# A nanobody against an ACT domain-containing protein

The target is an ACT domain-containing protein from a Deltaproteobacteria bacterium, possibly just one domain of it. Its site consists of strands and adjoining loops that mix hydrophobic and charged side chains.

Target sequence: METLKQLAVFVANRPGTLAQVCQRLAENGVNILGLSVADAVDHAVLRFVVDKPAVALHVLGDAGLLVVDSDIIALQLPNRPGQLSELGRIFAEAGINIEYAYGGMGAPDRIGTLFVKVADIEKAREAVAKSGLETPGK

Starting nanobody: QVQLVETGGGLVQPGGSLRLSCTASGFTVYSNYMTWYRQAPGKQRELVAVILAYEDKSNYTDSVRGRFTISRDNTKNMVYLQMNSLKPEDTAVYYCNVFGSSSWGQGTQVTVSS

In silico complex, binder last:
Amino acid sequence: METLKQLAVFVANRPGTLAQVCQRLAENGVNILGLSVADAVDHAVLRFVVDKPAVALHVLGDAGLLVVDSDIIALQLPNRPGQLSELGRIFAEAGINIEYAYGGMGAPDRIGTLFVKVADIEKAREAVAKSGLETPGK
Amino acid sequence: QVQLVETGGGLVQPGGSLRLSCTASGFTVYSNYMTWYRQAPGKQRELVAVILAYEDKSNYTDSVRGRFTISRDNTKNMVYLQMNSLKPEDTAVYYCNVFGSSSWGQGTQVTVSS
């Protein structure tokens, strides 16, 4: 389990807006590790996990975008039936609410990365460690 | 139904302060991205401040950074905008909203004049 920075970027929901943000990140050597779009009629929240969050904050802020950073956990999970149910059960038993999650599980039987937002990251770290959720063959 | 009621606007001298309040009903402010917008006469409505869902992290446009503070009270289901060091350029109707919503309250007028 890793703790990474997520950037929430608040944009007008127009054609090409996501591409423009992504291109600006690419031009500054920032790689996107995860992406989620929460879309509405006139506006969107773009959620990015990036390899260089300090650079991304600076670049997007200089472009006049509203950006807020927060901590998010990254879990390495095999793409098998029941893995997300097991995560949900482990966190529920530990009293951990999953506020939201996104990412890709990859091809079947491959390891995927799930980004999970929780209030208490250290409590989540302990629950994951005790459960063996990221242990191969579990 | 989603409802938003803005209060706390008024006439204030430059350098003054106001605290705007937003009462939300029909949804929970904690689980939503909450925002303040403003609209000056003859201009488009602009996003001024945002506070994240589930945490008290916020950000602002450059024109208000360091002067305005967005906050919320989850017990009362309310959002606030503390406005300090007010300038004539801050004169506008102020609206709170759930980010991305096209449903607007009446807003509250803020007038900053000498």

All structures and effects on binding here are computed rather than measured. Numbering runs sequentially along each chain, without an antibody scheme. Each step makes replacements in the parent, the best binder so far.

## CDR2 and CDR3 against the strands

Would ordering K57M give a better binder? No, it is predicted to be worse. In CDR2, Lys57 rests against target Val68 and Ser70 and hydrogen-bonds to the Asp69 backbone. Methionine removes a positive charge near target Lys5, but its side chain cannot donate a hydrogen bond. That may be the cost, though the variant has no reliable pose to inspect.

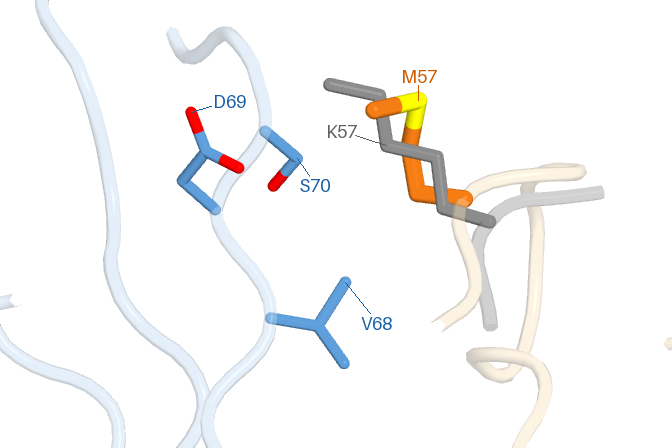
K57M beside target Val68, Asp69 and Ser70, with the old side chain gray, the new one orange and target residues blue. Only one of the repeated predictions is pictured each time, with dashes for its possible hydrogen bonds; the description keeps to bonds found in a majority of the models.

Does binding rise after Y54R? No, predicted binding stays flat, and the parent is kept. The binder's Tyr54 lies against target Glu99 and Tyr100. Arginine keeps only the Glu99 contact, at no evident cost in this parent.

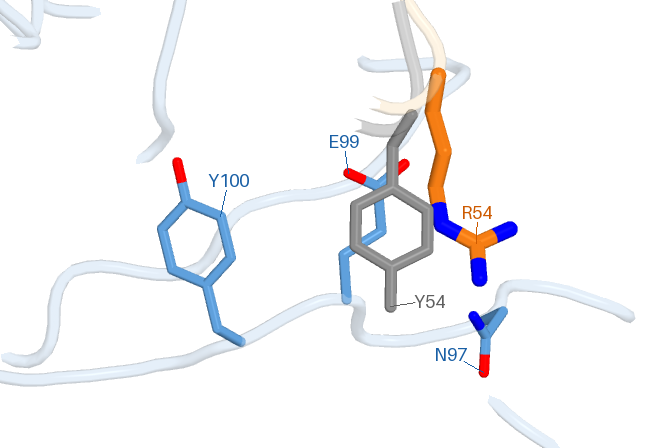
Y54R with target Asn97, Glu99 and Tyr100.

Does the F99V variant bind more tightly or more loosely than the parent? Far more tightly, by prediction, and it becomes the parent. In CDR3, Phe99 touches target Phe10, His43, Ala44 and Val45. Valine keeps just Phe10 and Val45, while binder Tyr33 gains packing against target Arg47. The smaller side chain may let the surfaces settle together better.

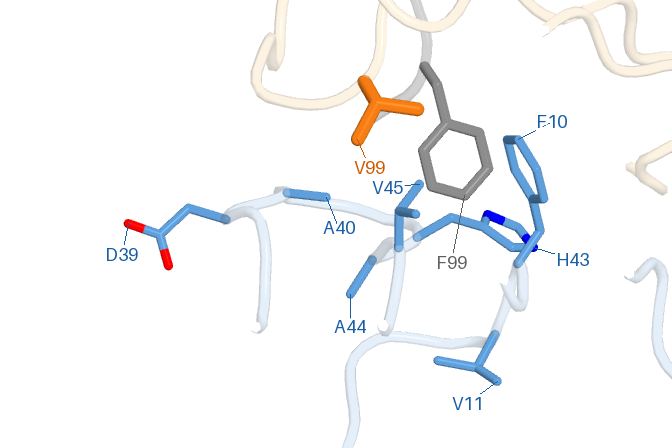
F99V among target Phe10, His43, Ala44 and Val45.

Would E55T with K57H make a better binder? No, a far worse one is predicted. In this parent, Glu55 hydrogen-bonds to target Ser70 and forms a salt bridge with Lys117, while binder Lys57 engages both the backbone and the charge of target Asp69. The variant cannot be placed confidently. Losing both charge pairs is a plausible cause, but neither replacement can be blamed alone.

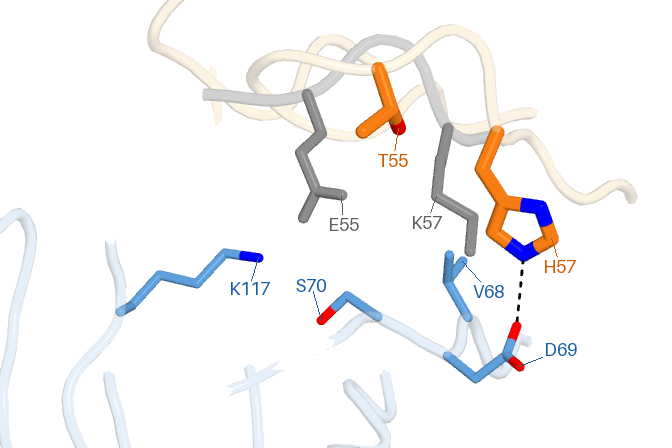
E55T and K57H near target Asp69, Ser70 and Lys117.

Does binding rise after T35F and N59D together? No, it is computed to fall sharply. Binder residue 35 still touches target Phe10, and binder residue 59 keeps its hydrogen bond to the target's Val67 backbone while adding contact with Leu66. Elsewhere, binder Leu47 and Lys57 gain target His43 and Val68, respectively, while binder Thr61 and Val99 lose Leu66 and Val45. This reshuffling reveals no single cause.

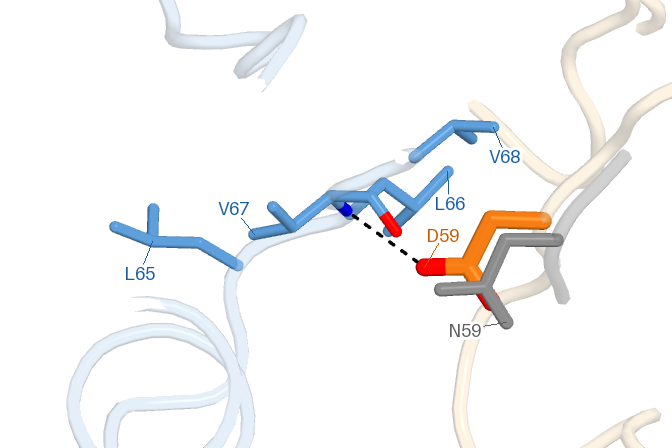
N59D beside target Leu66, Val67 and Val68.

Is the grip tighter or looser with Y54G? Much looser, the prediction says. Glycine gives up target Tyr100 and scarcely reaches Glu99, and binder Tyr33 loses its packing against target Arg47. Removing the side chain probably leaves a gap and makes CDR2 more flexible.

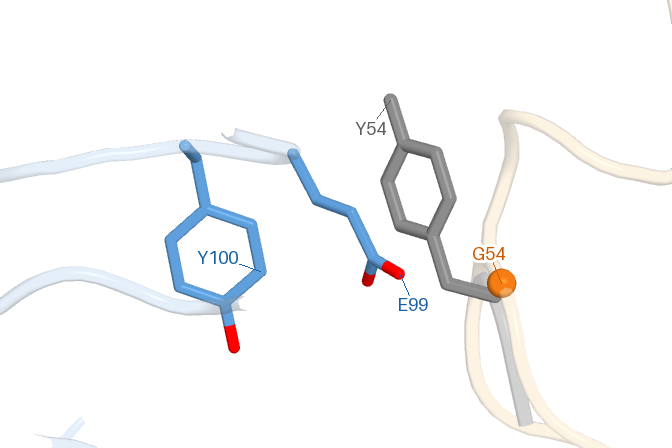
Y54G with target Glu99 and Tyr100.

Would ordering S102G improve on the parent? Yes, it is predicted to bind better and is carried forward. Ser102 in CDR3 sits against target Val41, whereas glycine only grazes Val41 and Asp42. The contacts do not explain the gain, although extra backbone freedom might help.

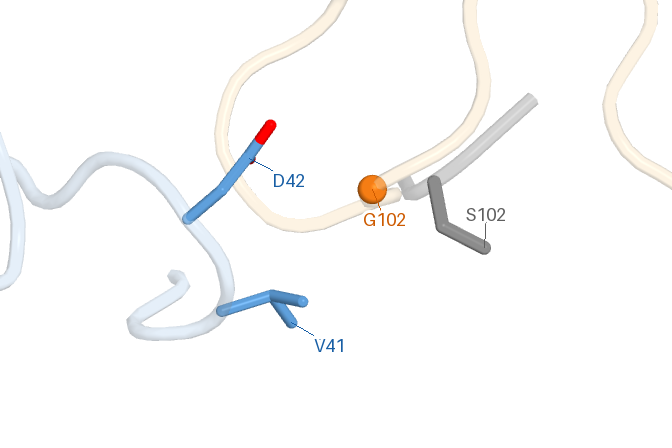
S102G next to target Val41 and Asp42.

## Around the target's Phe10 and Val68

Does L52F raise binding? No, predicted binding drops steeply. Leu52 in CDR2 nestles against target Phe10 and Val68, and phenylalanine yields no trustworthy pose. Both side chains are hydrophobic, so the ring's bulk or rigidity is the likelier problem.

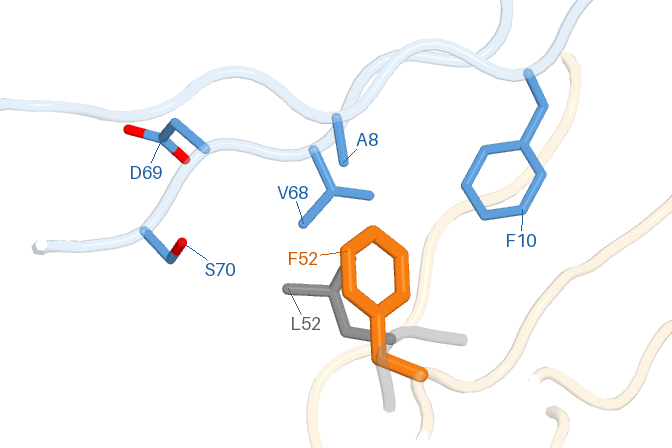
L52F among target Ala8, Phe10 and Val68.

Does the N59W variant hold the target more tightly or more loosely? Far more loosely, as modelled. Binder Asn59 hydrogen-bonds to the backbone of target Val67, while the variant's placement is uncertain. A large indole may not fit where a small amide meets the strand.

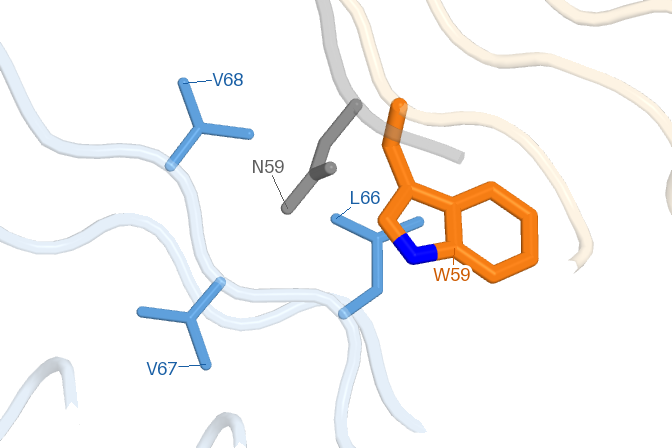
N59W beside target Leu66, Val67 and Val68.

Would Y33D plus L52I give a better binder? Yes, a better one is predicted, and both replacements enter the parent. In CDR1, Tyr33 packs against and hydrogen-bonds to target Arg47. Aspartate makes a salt bridge there instead and retains target Phe10 and Val45. Binder Ile52 touches target Phe10 and Val68, as leucine does. The charge pair is an appealing explanation, but this step cannot separate the two replacements.

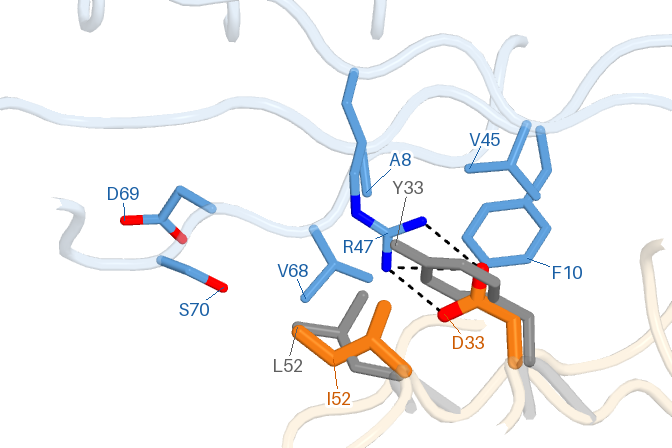
Y33D and L52I with target Phe10, Val45, Arg47 and Val68.

## The target's Glu99 and Tyr100, and the flank of CDR2

Does binding rise after Y54H? No, it is expected to fall a long way. Histidine meets target Glu99 and Tyr100 just as tyrosine does, so the contacts leave the loss unexplained. Simply having a ring here appears insufficient.

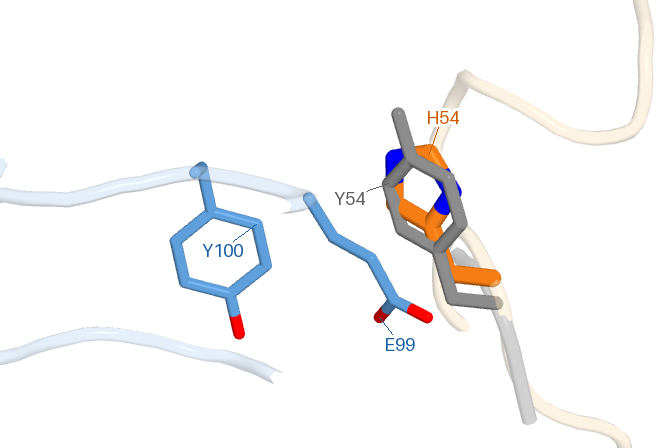
Y54H against target Glu99 and Tyr100.

Does S58V tighten or loosen binding? Neither; the variant is predicted to bind about as well, and the parent stays. Serine and valine both only brush target Val68, suggesting that this CDR2 side chain contributes little.

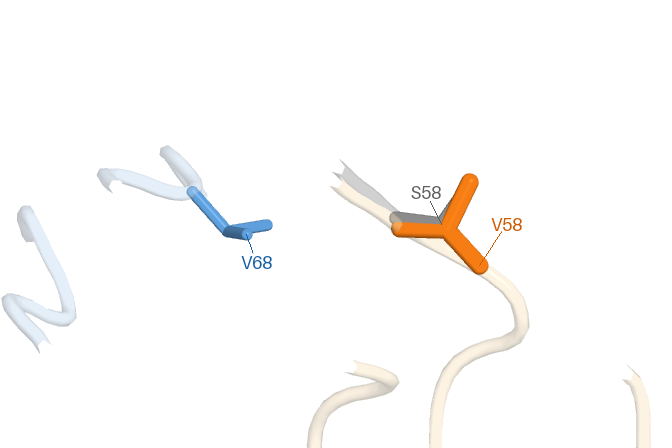
S58V near target Val68.

Would Y54R give a better binder in the present parent? No, a far worse one is predicted. Arginine gains a salt bridge with target Glu99 but loses Tyr100. Binder Asp33 and Thr35 lose target Val45 and Phe10, respectively, and binder Lys57 nears the like charge of target Lys5. Binder Leu47 and Asn59 pick up target Phe10 and Leu66, apparently without compensating. The same replacement is neutral in the starting design, so its cost seems to depend on the surrounding interface.

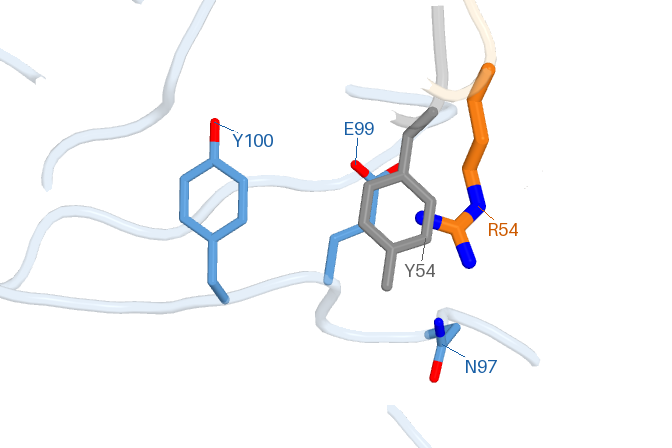
Y54R beside target Asn97, Glu99 and Tyr100.

Does binding increase with Y30R? No, it stays level in the prediction, and the replacement is dropped. Either side chain at this CDR1 position hardly reaches target Glu99, and no salt bridge forms despite arginine's opposite charge.

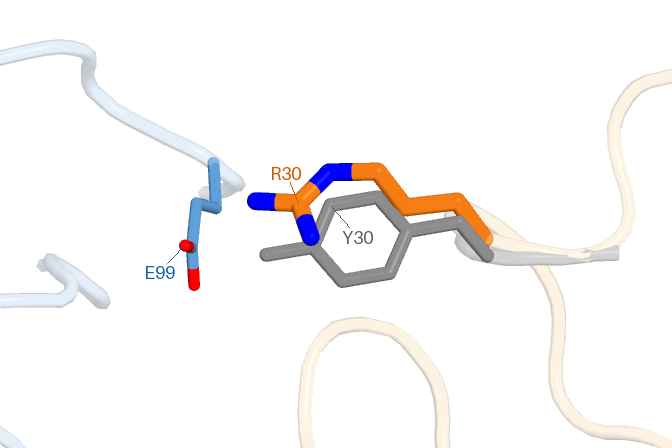
Y30R near target Glu99.

## The target's Leu66 and Arg47

With V50I and N59T together, is binding tighter or looser? Looser, by prediction. Binder Ile50 keeps valine's contacts with target Phe10 and Leu66. Binder Thr59 trades the hydrogen bond to target Val67 for packing against Leu66 and Val68. Binder Val99 gains target Ala40, and binder Trp104 swaps its hydrogen bond to target Asp42 for contact with Val41. Binder Asp33 and Thr35 also lose target Val45 and Phe10. The lost hydrogen bonds may matter, but neither replacement is tested alone.

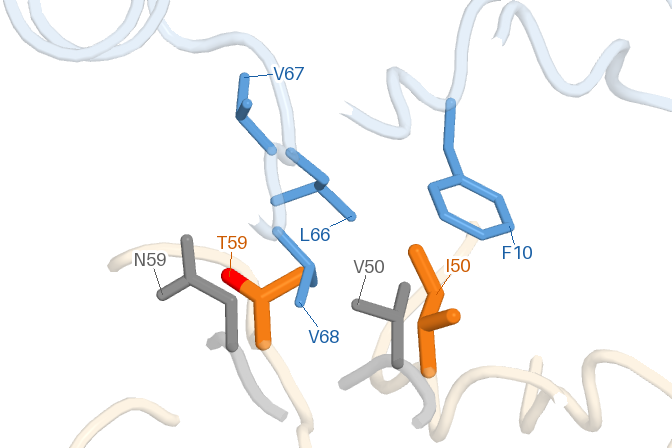
V50I and N59T with target Phe10, Leu66, Val67 and Val68.

Would ordering D33R yield a better binder? No, it is computed to be far worse, with no dependable pose. Binder Asp33 pairs with target Arg47, and reversing its charge presumably turns attraction into repulsion while adding bulk.

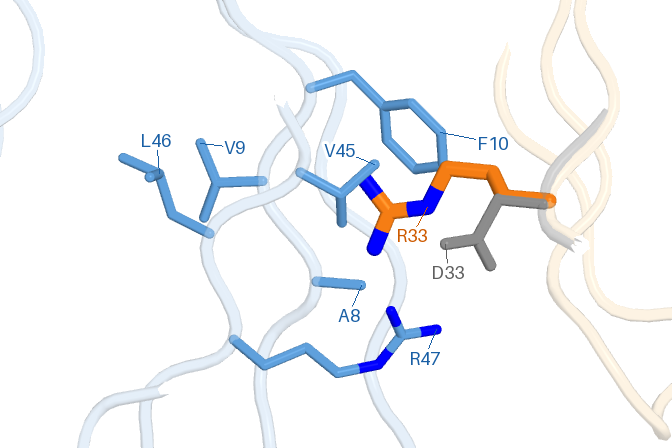
D33R laid onto the parent's pose, near target Phe10, Val45 and Arg47.

Does binding rise after A53L? No, predicted binding is about the same, so the parent stands. Ala53 in CDR2 makes only glancing contact with target Arg47, while leucine leans on target Tyr100. An added contact need not bring a gain.

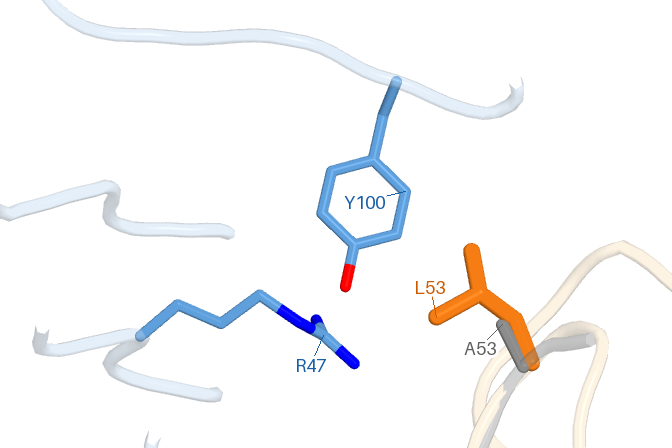
A53L with target Arg47 and Tyr100.

## The whole interface

The best design carries Y33D, L52I, F99V and S102G. It has a confidently modelled interface and is predicted to bind far better than the starting nanobody.

Final sequence: QVQLVETGGGLVQPGGSLRLSCTASGFTVYSNDMTWYRQAPGKQRELVAVIIAYEDKSNYTDSVRGRFTISRDNTKNMVYLQMNSLKPEDTAVYYCNVVGSGSWGQGTQVTVSS

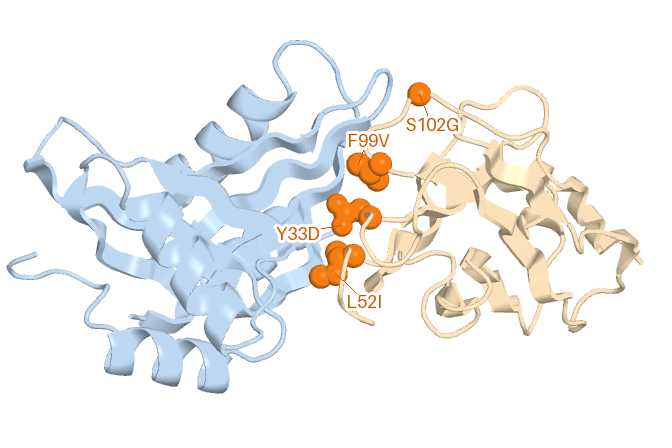
The final complex, with the target pale blue, the binder pale orange and side chains that differ from the start as orange spheres.

The predictions favor modestly sized side chains around the target's hydrophobic Phe10, Val45, Leu66 and Val68. Binder Thr35, Val50, Ile52 and Val99 supply these, supported by framework Leu47 and Thr61. They also favor tyrosine at binder position 54, against target Glu99 and Tyr100, and glycine at 102, beside the target's Val41 loop.

Around that core, the favored design matches polar partners. Binder Asp33, favored together with Ile52, pairs with target Arg47, and binder Glu55 with target Lys117. Binder Lys57 and Asn59 hydrogen-bond to the target backbone at Asp69 and Val67, and binder Trp104 to target Asp42.

In the binder, the predictions argue against large aromatics at 52, 59 and 99, arginine at 33, replacing Tyr54 with glycine, histidine or arginine, and giving up the polar contacts of CDR2.